The binder covered a patch of a bacterial pyridoxamine 5'-phosphate oxidase N-terminal domain-containing protein, a surface built mostly from loops and mixing nonpolar, polar and positively charged side chains. All structures were computed, and each effect came from comparing predicted interfaces, with nothing measured.

Target sequence: MELVNKSKKGKLSSKEIDEFLALPIIARIATVKPDGAPHVAPVWQQWDGEAMWVIPRSQSSWYANLSREPRVCISCADDINPEHARVTIEGIAEVVSGPVPLIGQVKQIADEMAIRYMGPEGPSYGAKTAGRLRYLVKITPTKITSWRGEWHKRYIVTE

Starting binder: NYDDYTEEERLKEKALALSAIMKALEEELKERGGNMTPEEAEALMKEFLLLMKTALQDDDDDDQ

Folding the sequences together gives this model.
């Protein structure tokens, strides 16, 4: 696929969504507080082509929210490149494992995320709190929306 | 908020973490039992000691 910017905008293909969600773009997860108010937190995520995985610490407020109300929404958006590619996932959160320390499958996924977001030294960051409890959470999409657009030419600086 | 309640909550979390670590070790030993080399056994013990050490450390204030 050609990645050079052309005068094209529109939805991303499922392959382009997979490629976009493999980038180290911080996800924002929206959850529902006990009183029905919105909450949003920045999180690392891992997309496997079918579901999005997150690994909350046991004491995080957004974990408490999703354990009570499993409907969540995740936004990933590129703030840097002029197309401003973006993917929004509405989904249902399911606790697959935990509470557990950073071992086994949870460690494998956490290390993969840490490498993607922080580079080769990423897993050393997670190791500092490896014994603390986490949950492995699978978010199954109910709706995926996506878009990329070209910058309006008046905002493109050429030198 | 009271110090006694907060300390009790910290101890509960540490106890849960230690319990989960011990359960994971038991499962690993059942799966691999007498089939581990000395090097594999040493690596397993080092991993589990690190888990126990980091489970018992006092908390950082923030964790997102």
């Amino acid at each position: 696929m050609e990645l050079v910017n052309k005068s094209k905008k529109g939805k991303l293909s499922s392959k382009e969504i997979d490629e976009f969600l493999a980038l180290p773009i911080i996800a924002r997860i929206a959850t529902v507080k006990p009183d029905g108010a919105p909450h949003v937190a920045p999180v690392w995520q891992q997309w496997d082509g079918e579901a999005m995985w997150v690994i909350p610490r046991s004491q995080s407020s957004w974990y408490a929210n999703l354990s009570r109300e499993p409907r969540v929404c995740i936004s990933c958006a590129d703030d840097i490149n002029p197309e401003h590619a973006r993917v929004t996932i509405e989904g249902i959160a399911e606790v697959v494992s935990g509470p557990v320390p950073l071992i086994g499958q949870v460690k494998q996924i956490a290390d993969e995320m840490a490498i993607r977001y922080m580079g080769p030294e990423g897993p050393s960051y997670g190791a500092k709190t490896a014994g603390r409890l986490r949950y492995l959470v699978k978010i199954t999409p109910t709706k995926i929306t996506s878009w990329r657009g070209e910058w309006h030419k008046r905002y493109i600086v050429t030198e | 908020n009271y110090d006694d309640y907060t300390e009790e909550e910290r101890l509960k979390e540490k106890a849960l973490a230690l319990s989960a670590i011990m359960k994971a070790l038991e499962e690993e030993l059942k799966e691999r039992g007498g089939n581990m080399t000395p090097e594999e056994a040493e690596a397993l013990m080092k991993e589990f000691l690190l888990l126990m050490k980091t489970a018992l450390q006092d908390d950082d204030d923030d964790d997102q």

In this 64-residue minibinder, the first helix hydrogen-bonded to target Ser58 through Glu13 and set Ala17 and Ile21 against target Leu133 and Pro101. The second laid Leu51, Thr54 and Ala55 along the target's Lys128 to Gly131 stretch, and an acidic tail followed. Below, mutated residues are always the binder's, and those numbered above 64 are always the target's.

The first step combined Leu16 to Met, Leu51 to Ile, Ala55 to Val and Asp59 to Ser, and predicted affinity was lower than for the starting design, which stayed the baseline. No reliable pose emerged. Leu51 and Ala55 had both rested on Gly131, where side chains branching close to the backbone may fit poorly, and serine could not keep Asp59's salt bridge to Arg132.

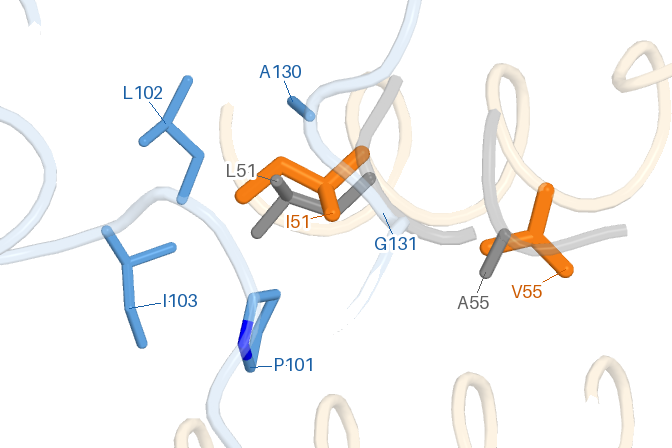
Leu51 to Ile and Ala55 to Val near target Ile103, Ala130 and Gly131, with old side chains gray, new ones orange and target residues blue. Only one of the repeated predictions is pictured each time, with dashes for its possible hydrogen bonds; a bond that most other predictions lack is treated as absent in the text.

Gln64 to Asn, at the tip of the tail, was predicted to be tolerated. Neither amide held a steady contact with the target, and the baseline was kept.

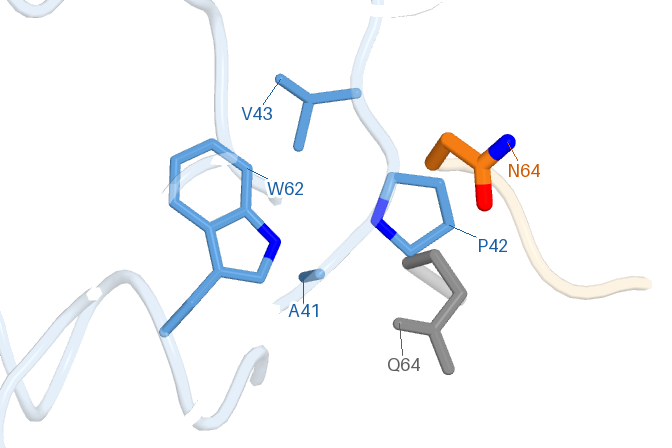
Gln64 to Asn, with target Pro42, Val43 and Trp62.

Next came Glu13 to Asp, Leu16 to Tyr, Ile21 to Phe and Ala24 to Gly, and predicted affinity was far lower. The binder could not be placed with confidence. Aromatic rings may have crowded Leu133 and Pro101, and glycine tends to destabilize a helix, but these effects could not be separated.

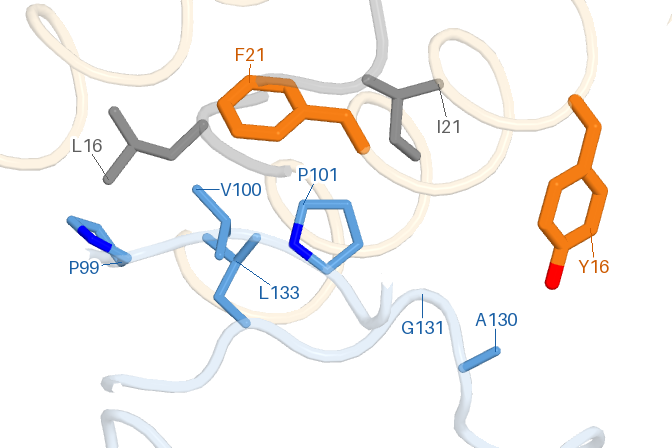
Ile21 to Phe and Leu16 to Tyr, with target Pro101, Gly131 and Leu133.

Ala20 to Val, Glu31 to Gln and Asn35 to Ser were together predicted to be advantageous and became the baseline. In the first helix, Ala20 had only grazed Pro99, Pro101 and Leu133, whereas valine packed against Leu133, as binder Leu16 now did too. Positions 31 and 35 had no steady contacts, so better burial of that nonpolar leucine was the likeliest explanation, though untested alone.

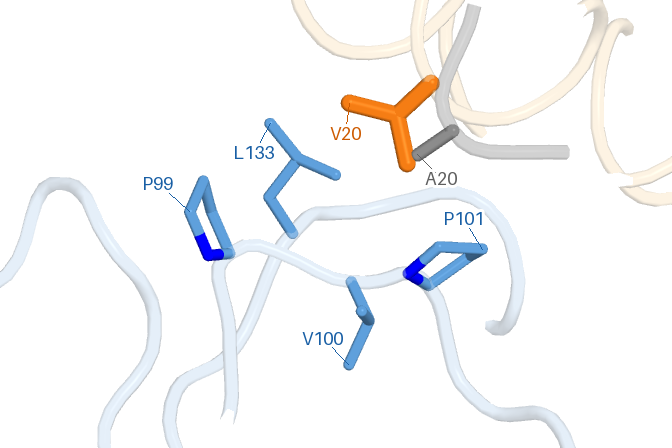
Ala20 to Val, with target Pro99, Pro101 and Leu133.

With Glu13 to Asp, Leu51 to His and Asp61 to Glu, predicted affinity was much lower. The pose was uncertain, but Leu51 had nestled against Ile103, Ala130 and Gly131, a largely nonpolar spot that probably suited a polar ring poorly.

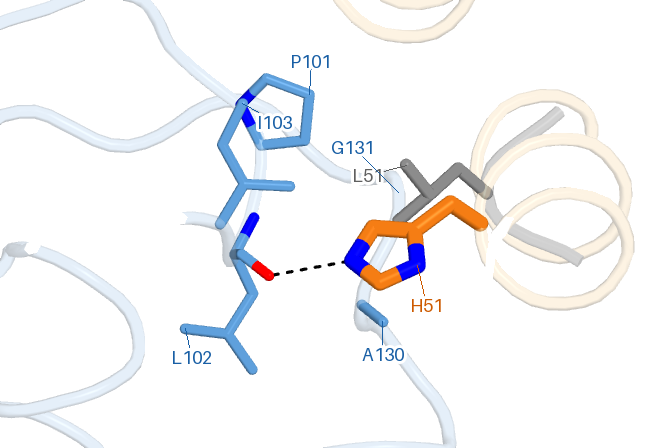
Leu51 to His, with target Ile103, Ala130 and Gly131.

A step joining Asp3 to Thr, Glu13 to Leu, Val20 to Ile and Leu51 to Val was predicted to be damaging. Leu13 still lay against target Gln59 but could not hydrogen-bond to target Ser58, and Val51 traded Gly131 for Pro101. Ile20 extended its packing to Pro99 and Val100, a reminder that added contact in one place need not improve the whole.

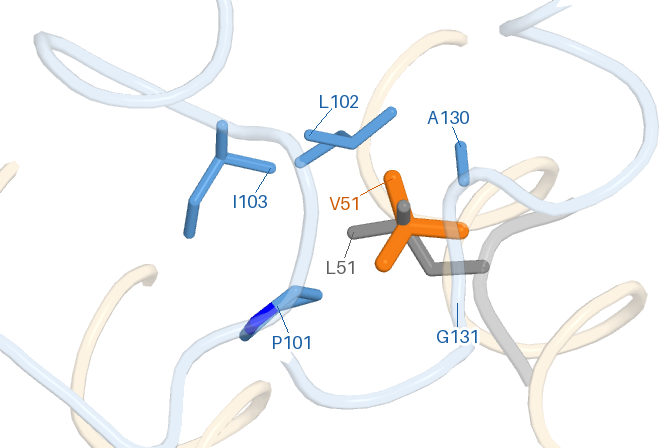
Leu51 to Val, with target Pro101, Ile103 and Gly131.

Glu13 to Thr, Leu51 to His and Gln57 to Tyr gave far lower predicted affinity. Without a trustworthy pose, the cause could only be inferred: histidine again faced nonpolar surface, and threonine may have been too short to reach target Ser58. Gln57 had bonded to Arg132 through its backbone, which tyrosine could in principle also do.

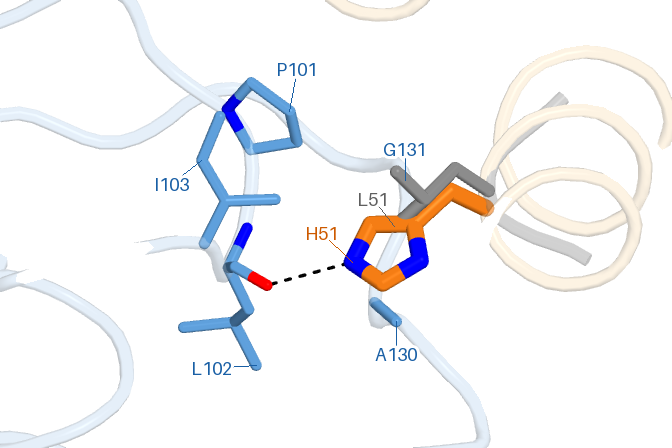
Leu51 to His beside target Pro101, Ile103 and Ala130.

When Leu51 to Val was combined with Asp61 to Ser, Asp62 to Ser and Gln64 to Glu, predicted affinity was lower. The shorter valine again gave up Gly131 for Pro101, although binder Phe48 now reached Ile103. The tail positions made glancing contacts at most, before or after, which cast suspicion on position 51.

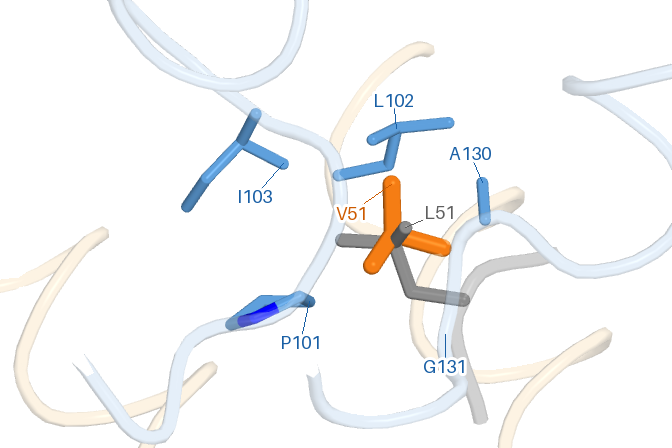
Leu51 to Val beside target Pro101, Ile103 and Ala130.

Tyr5 to Phe, Ala24 to Leu, Gln57 to Ser and Gln64 to Asn gave higher predicted affinity and were carried forward. Ala24 had just brushed Ile103, while the longer leucine settled on Pro101, and Asn64 now lay against target Trp44. Ser57 kept the backbone bond to Arg132. Phe5 stayed on target Gln59 but lost the hydrogen bond to its backbone, and binder Asp59 lost its salt bridge. The new packing plausibly outweighed these losses, though Asn64 alone had earlier made no difference.

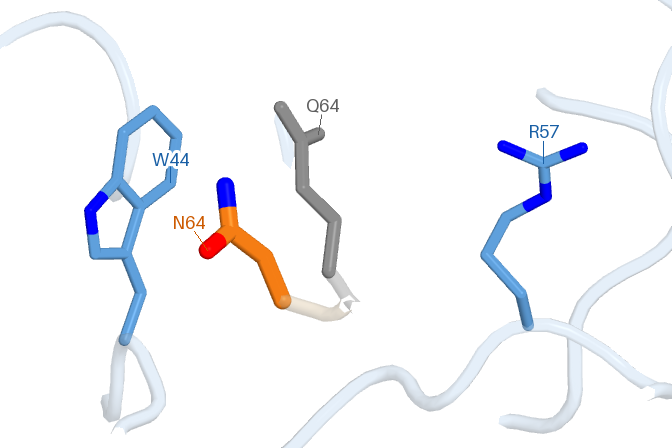
Gln64 to Asn, with target Trp44 and Arg57.

The combination of Asp3 to Lys, Phe5 to Tyr and Ala17 to His was predicted to be damaging. Histidine kept alanine's contact with Leu133, bonded to its backbone and reached Arg132. However, binder Glu13 lost its bond to target Ser58 and binder Leu16 came off Leu133, suggesting that the bulky ring displaced its neighbors on the helix.

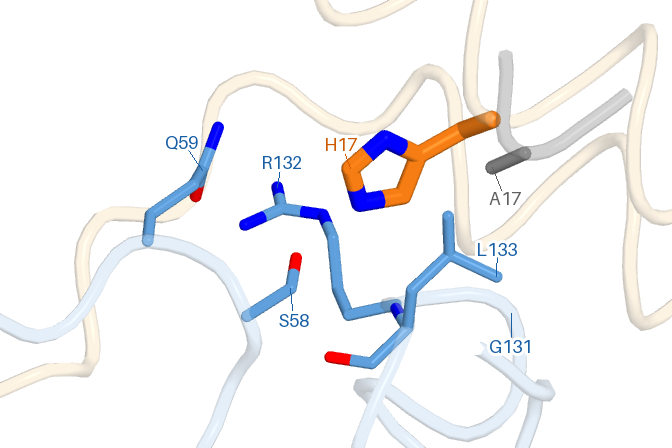
Ala17 to His, with target Ser58, Arg132 and Leu133.

After Asp3 to Ala, Glu47 to Asp and Leu51 to Ile, predicted affinity was lower. Leu51 by now spanned Pro101, Ile103, Ala130 and Gly131, whereas isoleucine retained only Ile103. Since these side chains are equal in size, shape seemed to matter as well as hydrophobicity. Position 47 also lost a faint contact with Ile103.

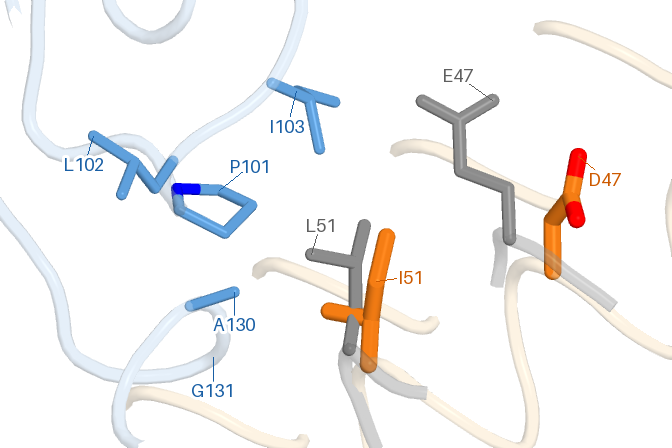
Leu51 to Ile and Glu47 to Asp, with target Pro101, Ile103 and Gly131.

Asp59 to Val, made alone, was predicted to be advantageous and entered the baseline. The aspartate had been only skimming Lys128 and Arg132. Valine bonded to Arg132 through its backbone, and binder Asp61 gained a hydrogen bond to Thr129. Valine's side chain cannot form such bonds, so it may have favored a tail conformation that allowed them.

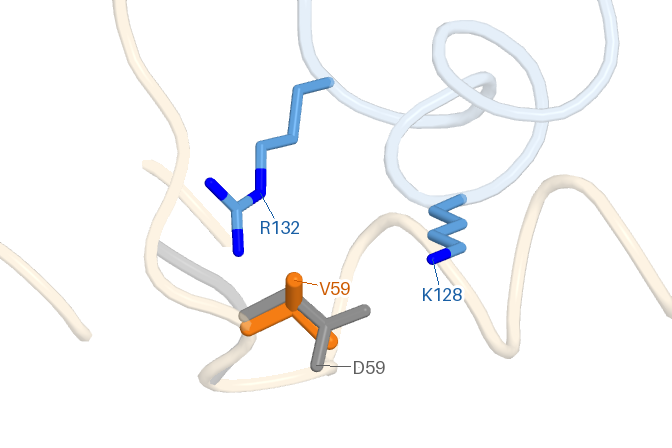
Asp59 to Val, with target Lys128 and Arg132.

Glu13 to Asn, Thr54 to Asp, Asp61 to Asn and Asp63 to Glu were predicted to be severely damaging. No dependable pose resulted, but all the replaced residues had made polar contacts. Thr54 had bonded to the Gly131 backbone, and Asp63 to target Ser60 and the backbone of target Arg57. Asp61 had formed salt bridges with target Arg57 and Arg132, which neutral asparagine could not reproduce.

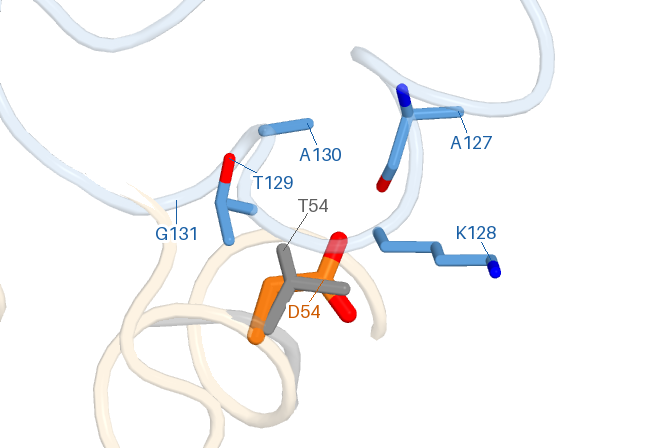
Thr54 to Asp, with target Lys128, Thr129 and Gly131.

The following step made Glu13 to Asp, Leu51 to Asn, Ala55 to Met and Asn64 to Leu, and predicted affinity was far lower. Polar Asn51 kept only Gly131, binder Ile21 left Pro101, and binder Asp61 left Thr129. Leu64 spread across target Pro42, Val43 and Trp44 but lost the backbone bond to that tryptophan. Asp13 still bonded to target Ser58 and Met55 still met Gly131, so lost packing around Pro101 and Ile103 seemed a likelier cause than either.

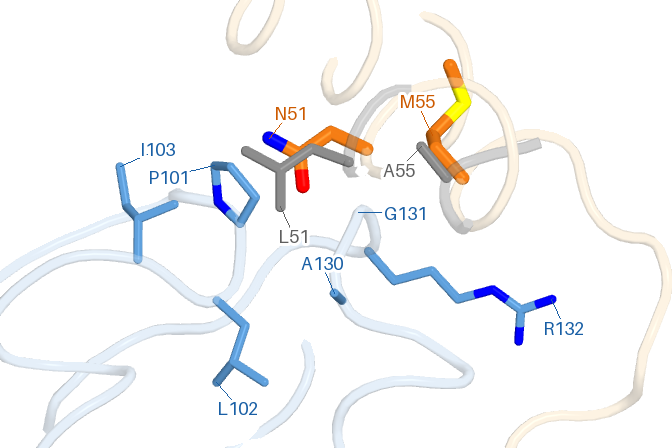
Leu51 to Asn and Ala55 to Met, with target Pro101, Ile103 and Gly131.

For Glu9 to Asp, Glu13 to Arg, Thr54 to Ile and Asp62 to Asn, predicted affinity was much lower. The binder's placement was unresolved. Isoleucine lacks the hydroxyl with which Thr54 presumably held the Gly131 backbone, and arginine put a long, oppositely charged side chain where Glu13 had met target Ser58. Either could have contributed.

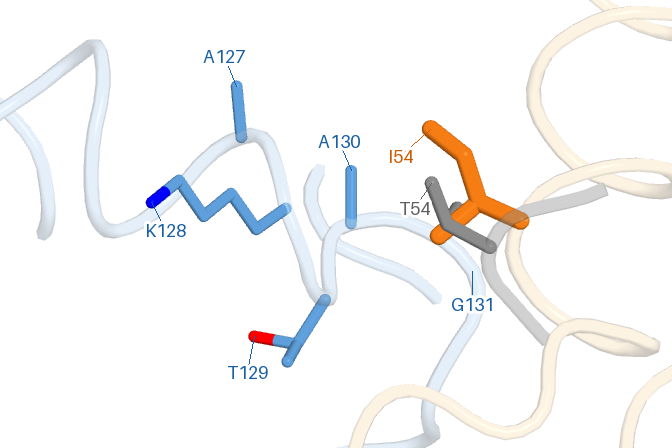
Thr54 to Ile, with target Lys128, Thr129 and Gly131.

Asp3 to Ser, Thr6 to Ser, Ala17 to Ser and Asp62 to Pro yielded higher predicted affinity and formed the new baseline. Ser17 sat on Leu133 as alanine had, and the other mutated positions remained without steady contacts. Binder Tyr2 gained packing against Arg132, but otherwise the contacts did little to explain the gain.

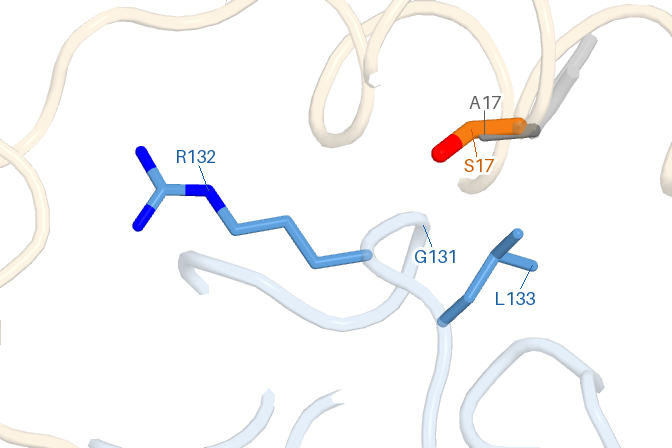
Ala17 to Ser, with target Gly131, Arg132 and Leu133.

Met52 to Ala, in the second helix, left predicted affinity about the same and was not kept. Despite lying next to binder Leu51, neither side chain steadily engaged the target, since consecutive residues on a helix point in different directions.

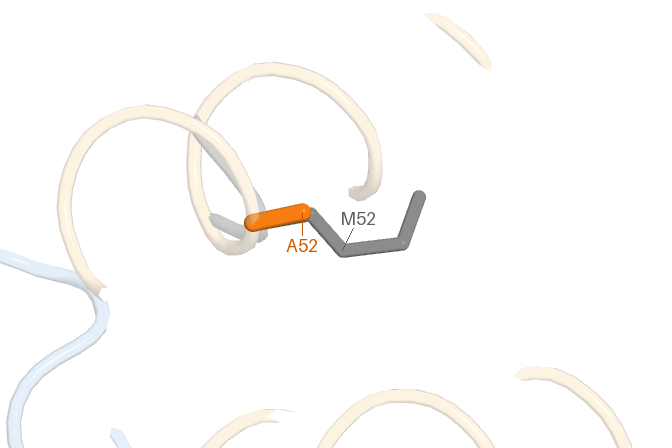
Met52 to Ala, with no target residue near enough to draw.

Asp63 to Phe was predicted to be damaging. The aspartate had hydrogen-bonded to the target's Ser60, Trp62 and Arg57 backbone. Phenylalanine lay instead on target Ile26 and Trp44, while binder Val59 came off Thr129 and binder Asn64 lost its backbone bond to target Trp44. The ring's packing apparently could not replace a polar network that held the tail in position.

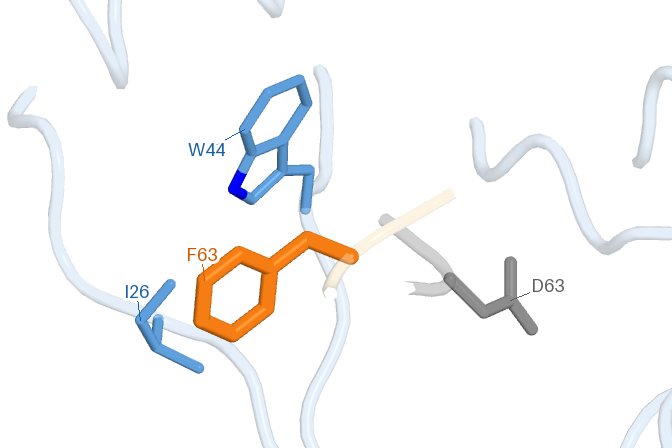
Asp63 to Phe, with the old binder laid onto the new pose beside target Ile26 and Trp44.

The best design, with far higher predicted affinity than the start, carried the new residues Ser3, Phe5, Ser6, Ser17, Val20, Leu24, Gln31, Ser35, Ser57, Val59, Pro62 and Asn64.

Its sequence: NYSDFSEEERLKEKALSLSVIMKLLEEELKQRGGSMTPEEAEALMKEFLLLMKTALSDVDDPDN

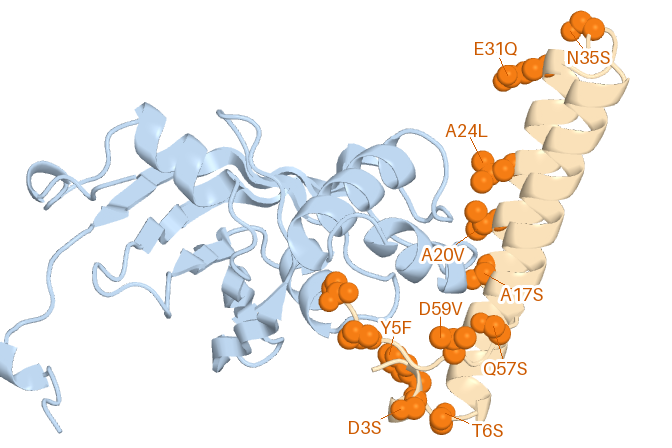
The whole final complex, with the target pale blue, the binder pale orange and side chains that differ from the start as orange spheres.

Against this target, the predictions favored a nonpolar center flanked by polar contacts. On the binder's first helix, that meant aliphatic Leu16 and Val20 on Leu133, Ile21 and Leu24 on Pro101, a small residue at 17, and Glu13 reaching target Ser58. On the second, it meant Leu51 spanning Pro101, Ile103, Ala130 and Gly131, with Thr54 bonding to the Gly131 backbone and a small Ala55 alongside. Every step that altered position 13, 51, 54 or 55 lowered predicted affinity, although none of them was mutated alone.

In the tail, the predictions favored backbone bonds from Ser57 and Val59 to Arg132 and from Asn64 to target Trp44, with Asp61 pairing with the target's arginines and Asp63 bonding to target Ser60 and Trp62. Single mutations directly supported Val59 and Asp63. The predictions leaned against polar or beta-branched residues at 51, bulky rings at 16, 17 and 21, and trading the hydrogen bonds of Asp63 for hydrophobic contact.